A minibinder against an Enterococcus glyoxalase family protein

The binder covered a mostly helical patch of the target, a glyoxalase family protein from Enterococcus. Two separate stretches of the target's chain formed this surface, with aromatic and aliphatic side chains in the middle and amides toward the edges. All structures and outcomes described here were computed rather than measured.

Target sequence: MNHIEIYVANLANTVQFYHWLLVCNLEFELDTHWVNGVTFRQGDCYLVFVEVAKEKQSMGYNRTHIGLNHLAFWATSRLKVDQIHDQLTIMNPTTLLYDQLYPFAGGQNQYAVYFEDPDRIKLEVVAV

Starting binder, 64 residues: SKFEEIFKELLKIARKQSMPLYYLFSLLHDVEKNSDEGSEDAKLMIAVIKSLIKKFAKEKRAAQ

The two are predicted to dock like this:
């Protein structure tokens, strides 16, 4: 995988959310930041987020429609998954998905936390 | 107190952020990662940031 590009409603929100998630917790680095976009990099793989014009935002994102259901990221340990879960519980617990099944919502072999980003894109952070 | 002075300054900065709680957790991470063990200035900053996290989290719950 070289990259994924995702359109977002508000770049400032996206930057603050993914800096916390990717840079602070998942060993990504901020790569490039320009007026309408940002990239975060881990090795040879990168994520691109681009703010779209307001007139393009009326349909929004819906993970139950044809398209992207979610993105999943490796955590380096189960402790990191727990740390992310704890921080979300404090700062934004309404974004947690399937929390009654935590940490095995994806099955017994999947130690994971599921949550939404600012555009309600579903995310998973998983450890072995 | 020095705590109160830093708290007031950082509160102003956090209020200007688009997502204050994510900003504050990122700042906490940066201070914890980049500070010398036993630094009194770092300990004070961490305490201020944690207090602000509690404040913003409480405000967010009250608005729901």

In the starting model, the binder's Q17, S18 and M19 formed a loop against target A12, N13, Q16 and P118. Its second helix laid L21, Y22, F25 and H29 across target F17, W20, C24, Q87, I90 and M91, with Y22 also reaching N92. From its third helix, A57 met target I90 and K60 met target N92. Each mutant carried one swap in the binder and was compared with the best design so far.

1. The Y22→Q swap was predicted to be unfavorable for binding. In the second helix, the tyrosine had rested against target F17, W20 and M91 and hydrogen-bonded to N92. Glutamine reached the same hydrophobic residues, plus target Q16, but lost that bond. The binder's loop gained contacts, while its A57 and K60 came away from the target. A flexible amide was probably a poor substitute for a ring in such aromatic surroundings. The starting design stayed in place.

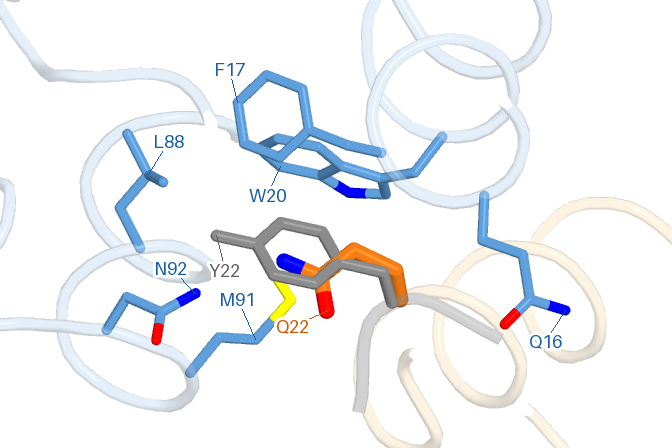
Y22→Q beside target Q16, F17, W20, M91 and N92, with the old side chain in gray, the new one in orange and target residues in blue. In every panel, a dashed line is a polar contact in that particular model; the text counts only contacts that most of the models share.

2. For the F25→L mutant, predicted binding deteriorated. About one helical turn further along, the phenylalanine had touched target Q87, I90 and M91. Leucine traded I90 for W20, and the binder's Y22 lost its hydrogen bond to target N92. The side chain was still hydrophobic, and the contacts alone did not settle why it fared worse. The swap was dropped.

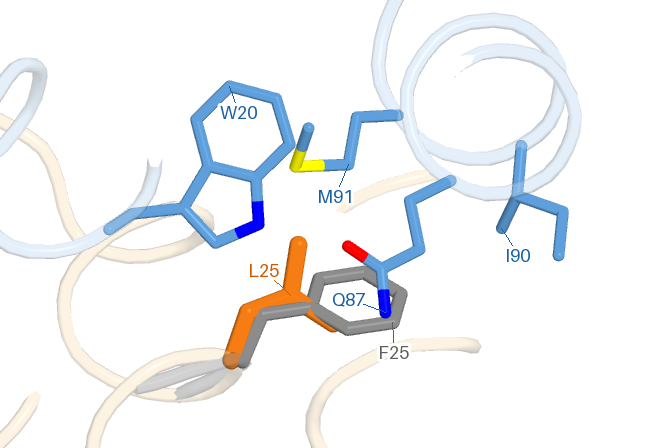
F25→L with target W20, Q87, I90 and M91.

3. The F25→M form of the binder was predicted to grip the target more tightly. Methionine met target W20, Q87 and M91, just as leucine had, and again the bond from binder Y22 to target N92 went. Binder A57 also slipped off target I90, while binder S18 gained a hydrogen bond to the backbone of target N13. Since leucine had the same partners, I suspect the difference lay in fit: an unbranched, flexible chain may settle where a ring or a fork sits less comfortably. This became the best design so far.

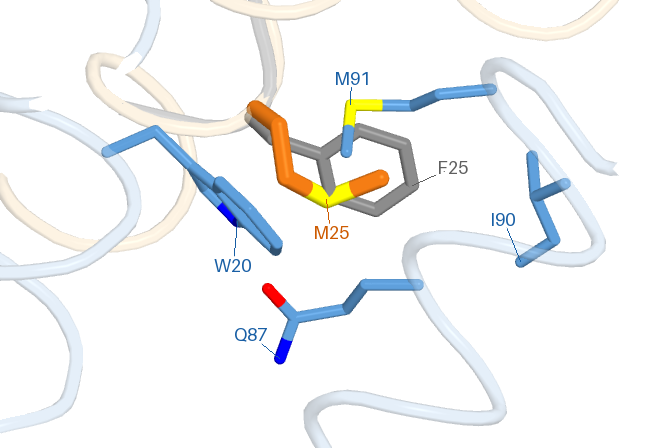
F25→M with target W20, Q87, I90 and M91.

4. With S18→L, modelled binding was greatly diminished. This loop serine had hydrogen-bonded to the backbone of target A12 and N13, and made further bonds to N13 and Q16, including one from its own backbone to Q16. Leucine kept only the nonpolar contact with A12. The neighboring binder M19 picked up target Q16 and F17, but that apparently could not replace a small hydroxyl tucked among polar groups. Serine stayed.

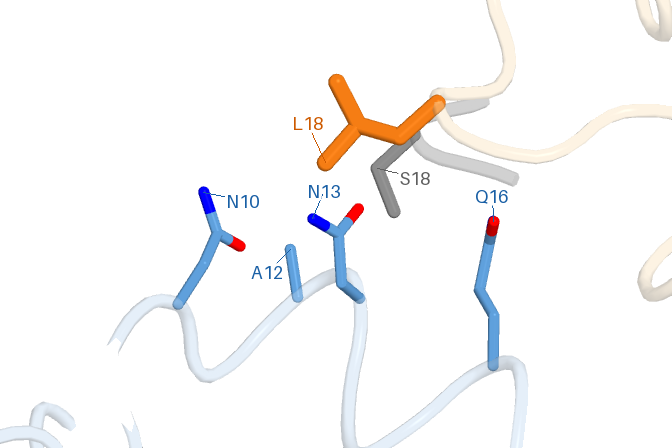
S18→L with target A12, N13 and Q16.

5. Following Q17→R, the binder was expected to hold the target less tightly. The loop glutamine had hydrogen-bonded to target Q16, which arginine only grazed. Next door, binder S18 lost its hold on target A12 and on the backbone of N13. New contacts from binder Y23 to target Q16 and binder H29 to target Q87 did not make up the difference. The longer, charged side chain probably unsettled the loop, and it was not kept.

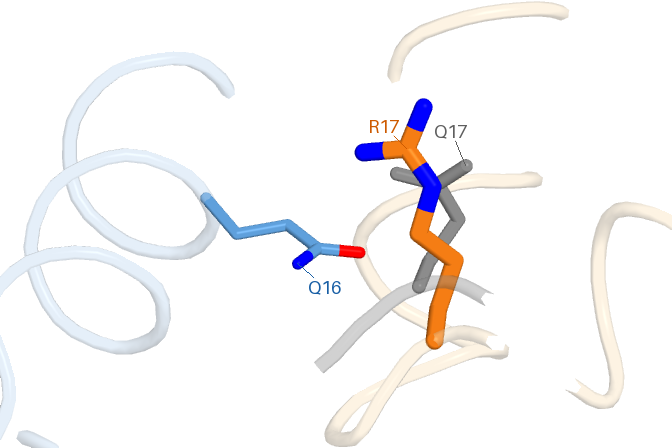
Q17→R with target Q16.

6. The K60→L swap came out as favorable for predicted binding. Lysine and leucine both lay against target N92 from the third helix. What changed was the binder's last residue, Q64, which now hydrogen-bonded to target N92 and T94. Leucine is compact, uncharged and at home in a helix, so it may have helped seat the end of the chain. The mutant, carrying M25 and L60, became the best design so far.

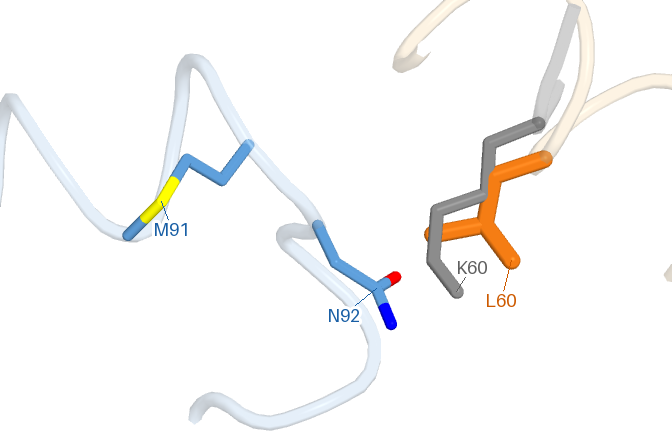
K60→L with target M91 and N92.

7. For A57→Y, computed binding deteriorated sharply. In the best design so far, this third-helix alanine only brushed target I90 and M91. Tyrosine made a firmer contact with I90, but binder Q64 lost its bonds to target N92 and T94. My reading is that the ring needed more room than there was and displaced the end of the helix. Alanine was retained.

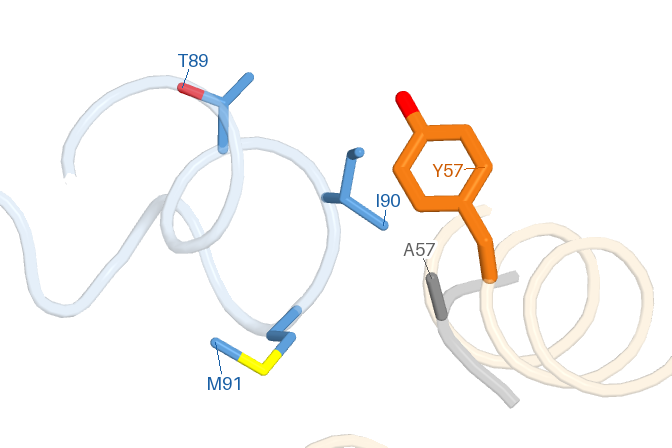
A57→Y with target I90 and M91.

8. The Y22→L form was predicted to grip far less tightly. Leucine kept the tyrosine's partners, target F17, W20 and M91, and added Q16, while binder Q64 lost its bond to target T94. The tyrosine no longer bonded to target N92 in this background, so that bond was not at stake. Taken with the glutamine mutant, this suggested that the broad aromatic face mattered and that hydrophobicity alone was insufficient. The swap was discarded.

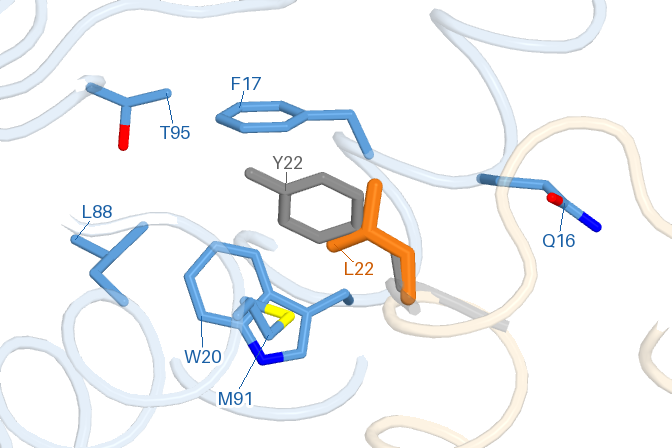
Y22→L with target Q16, F17, W20 and M91.

9. M19→I greatly diminished binding in the prediction. The loop methionine had lain against target N13 and P118, with its backbone hydrogen-bonded to Q16. Isoleucine made no lasting contact with the target. The loss spread to its neighbors, as binder Q17 let go of target Q16 and binder S18 let go of A12, although binder Y23 now touched Q16. Branching close to the backbone may have altered the loop's shape as well as shortening the reach. Methionine stayed.

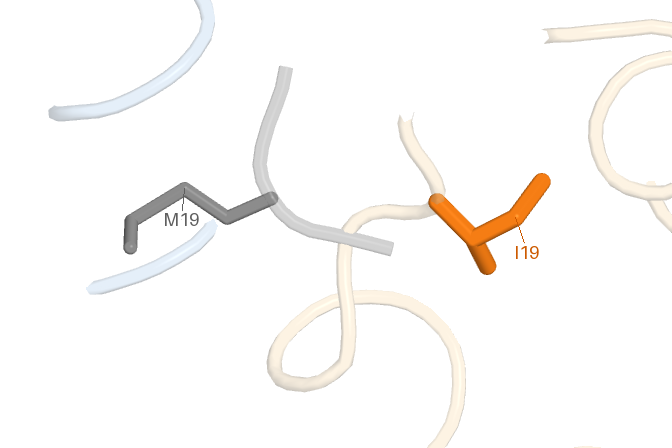
M19→I, with the old binder laid onto the new pose and no target residue close enough to be drawn.

10. After S18→F, the binder was expected to bind much more weakly. The ring leaned on target N13, but all of the serine's hydrogen bonds to A12, N13 and Q16 were gone. At the other end of the interface, binder Q64 lost its bond to target T94. As with leucine, the likely cause was nonpolar bulk at a site suited to a small hydrogen-bonding group. This mutant was set aside too.

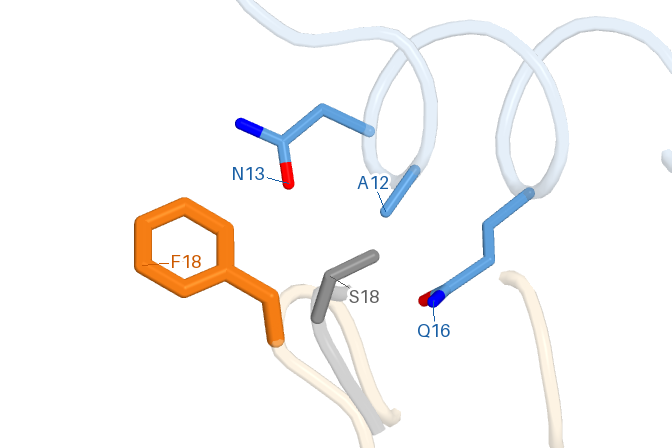
S18→F with target A12, N13 and Q16.

11. The H29→S swap was roughly neutral for predicted binding. Further along the second helix, the histidine had touched target C24 and hydrogen-bonded to Q87. Serine kept the C24 contact and lost the bond, while binder K33 found the backbone of target C24. Either the new bond compensated or the old one had contributed little. With no clear gain, histidine remained.

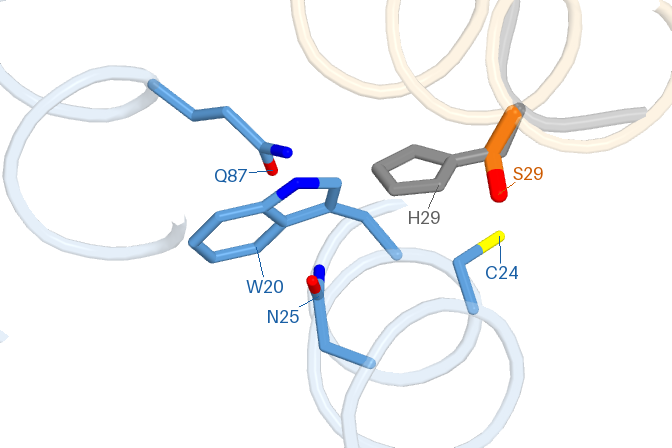
H29→S with target C24 and Q87.

12. For the Q64→L mutant, modelled binding declined. The terminal glutamine had hydrogen-bonded to target N92 and T94, whereas leucine, with no polar group on its side chain, only skimmed them. This was the most direct evidence that the bonds which appeared with K60→L were contributing. Glutamine was kept.

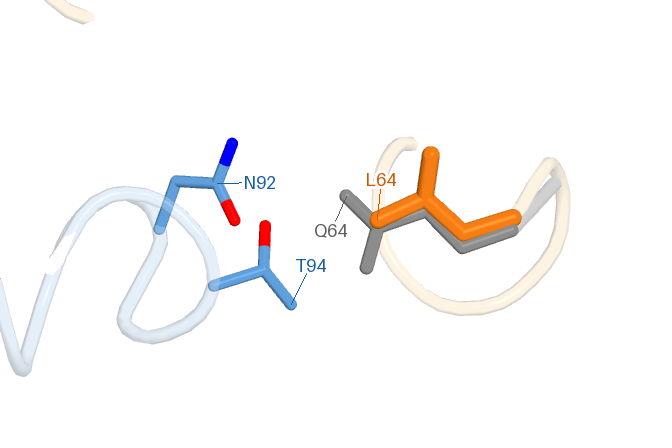
Q64→L with target N92 and T94.

13. The M25→R form was predicted to hold the target far less tightly. Arginine retained the methionine's contacts with target W20, Q87 and M91 and even added a hydrogen bond to Q87, so the contacts did not explain the drop. A plausible cost was stripping water from a charged group between tryptophan and methionine, with no acidic partner to repay it. M25 stayed.

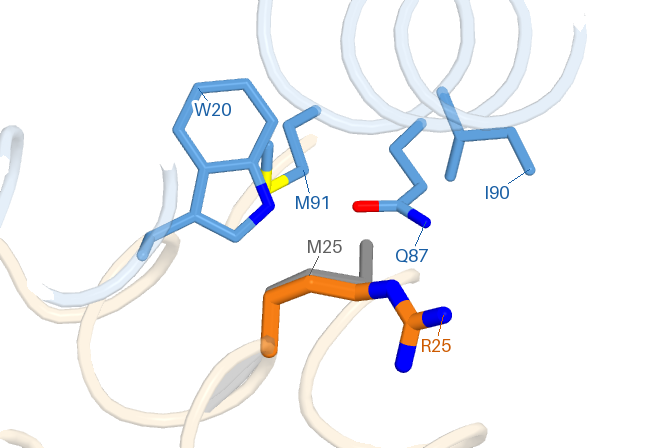
M25→R with target W20, Q87, I90 and M91.

14. With H29→N, computed binding was essentially unaffected. Asparagine reproduced both the contact with target C24 and the hydrogen bond to Q87, and binder M25 gained a contact with target I90. An amide can mimic a histidine ring nitrogen, which fitted this result. The best design so far was unchanged.

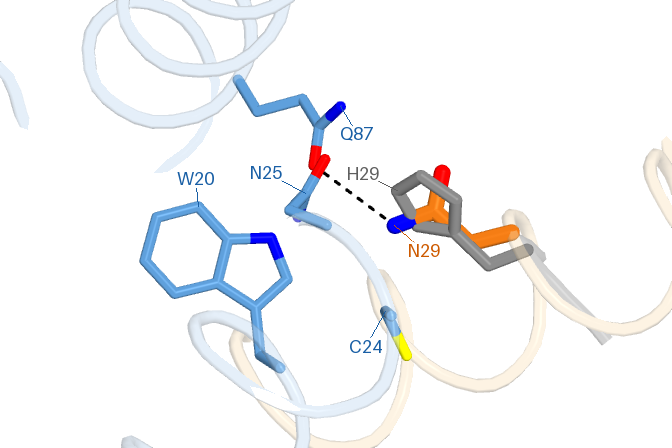
H29→N with target C24 and Q87.

15. Following H29→F, the binder was expected to bind about as tightly as before. Phenylalanine still touched target C24 but could not hydrogen-bond to Q87, and no replacement bond appeared. Small, polar and aromatic side chains had now performed alike here, suggesting that the Q87 bond was dispensable. Histidine was again left in place.

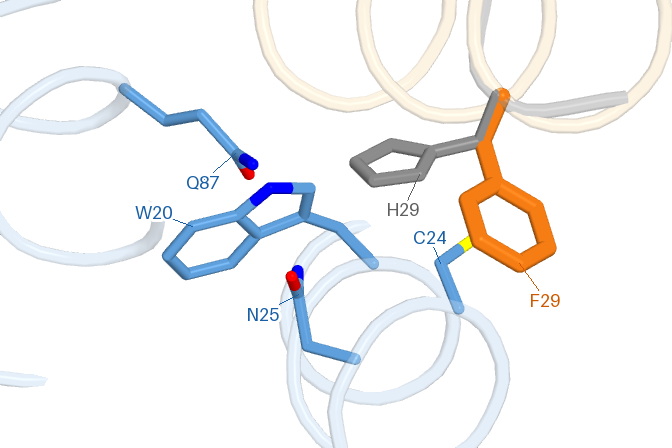
H29→F with target C24 and Q87.

16. The A57→L swap was strongly unfavorable in the prediction. Like tyrosine, leucine pressed on target I90 where alanine had hardly reached. Meanwhile binder M25 lost target W20, and binder L60 and Q64 both lost their hold on target N92. The larger side chain seemed to act as a wedge, making a local contact while prying others apart. It was not carried forward.

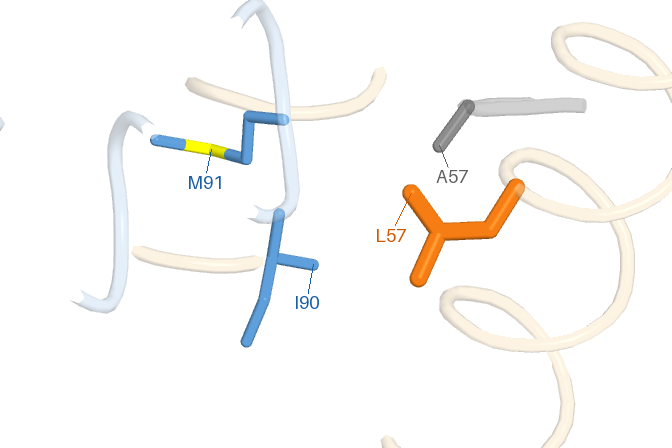
A57→L with target I90 and M91.

17. For L60→F, predicted binding worsened. Phenylalanine lay against target N92 as leucine had, but binder Q64 lost its hydrogen bonds to target N92 and T94. Those bonds had also been absent with lysine, so position 60 appeared to matter mainly through how it positioned the end of the chain. Leucine was retained.

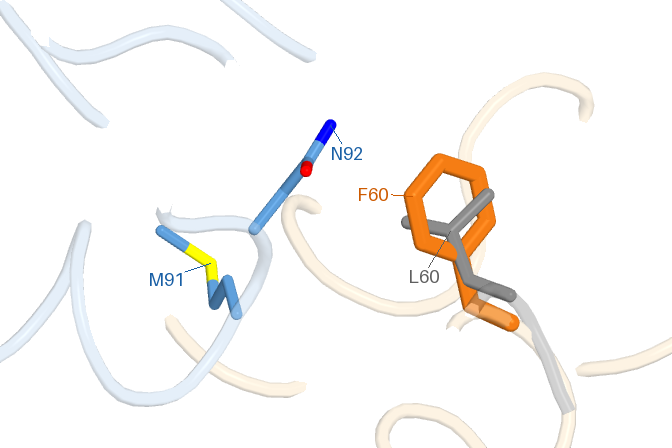
L60→F with target M91 and N92.

The best design overall carried F25→M and K60→L. It was predicted to bind far better than the starting design, and its interface was modelled with confidence.

Final sequence: SKFEEIFKELLKIARKQSMPLYYLMSLLHDVEKNSDEGSEDAKLMIAVIKSLIKKFAKELRAAQ

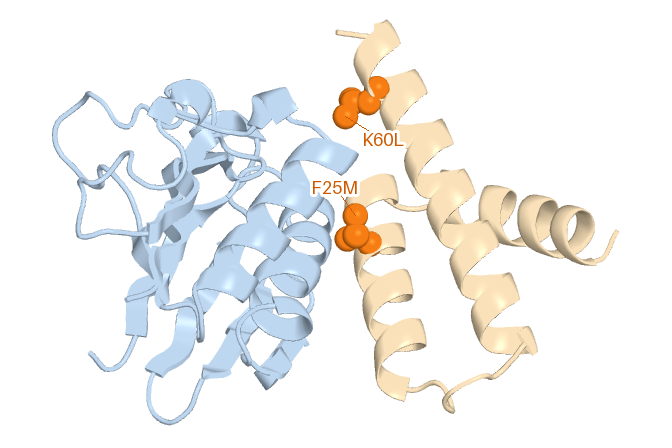
The whole final complex, with the target in pale blue, the binder in pale orange and the side chains that differ from the start as orange spheres.

Against target A12, N13, Q16 and P118, the predictions favored a binder loop with an amide at 17, a small hydroxyl at 18 and an unbranched methionine at 19. Over the hydrophobic center of target F17, W20 and M91, they favored aromatic tyrosine at binder position 22 and flexible, uncharged methionine at 25. Binder L21 also touched target M91 but was never varied. Near target I90, N92 and T94, they favored a small alanine at binder position 57, leucine at 60 and a hydrogen-bonding glutamine at 64. Binder position 29 tolerated everything tried.

By the same predictions, the changes to avoid in the binder were nonpolar bulk at 18, large side chains at 57, branching at 19, loss of the ring at 22, arginine at 17 or 25, leucine at 25 or 64, and phenylalanine at 60. An added local contact was a poor guide on this surface, where the favored designs kept the loop, the hydrophobic center and the end of the chain seated together.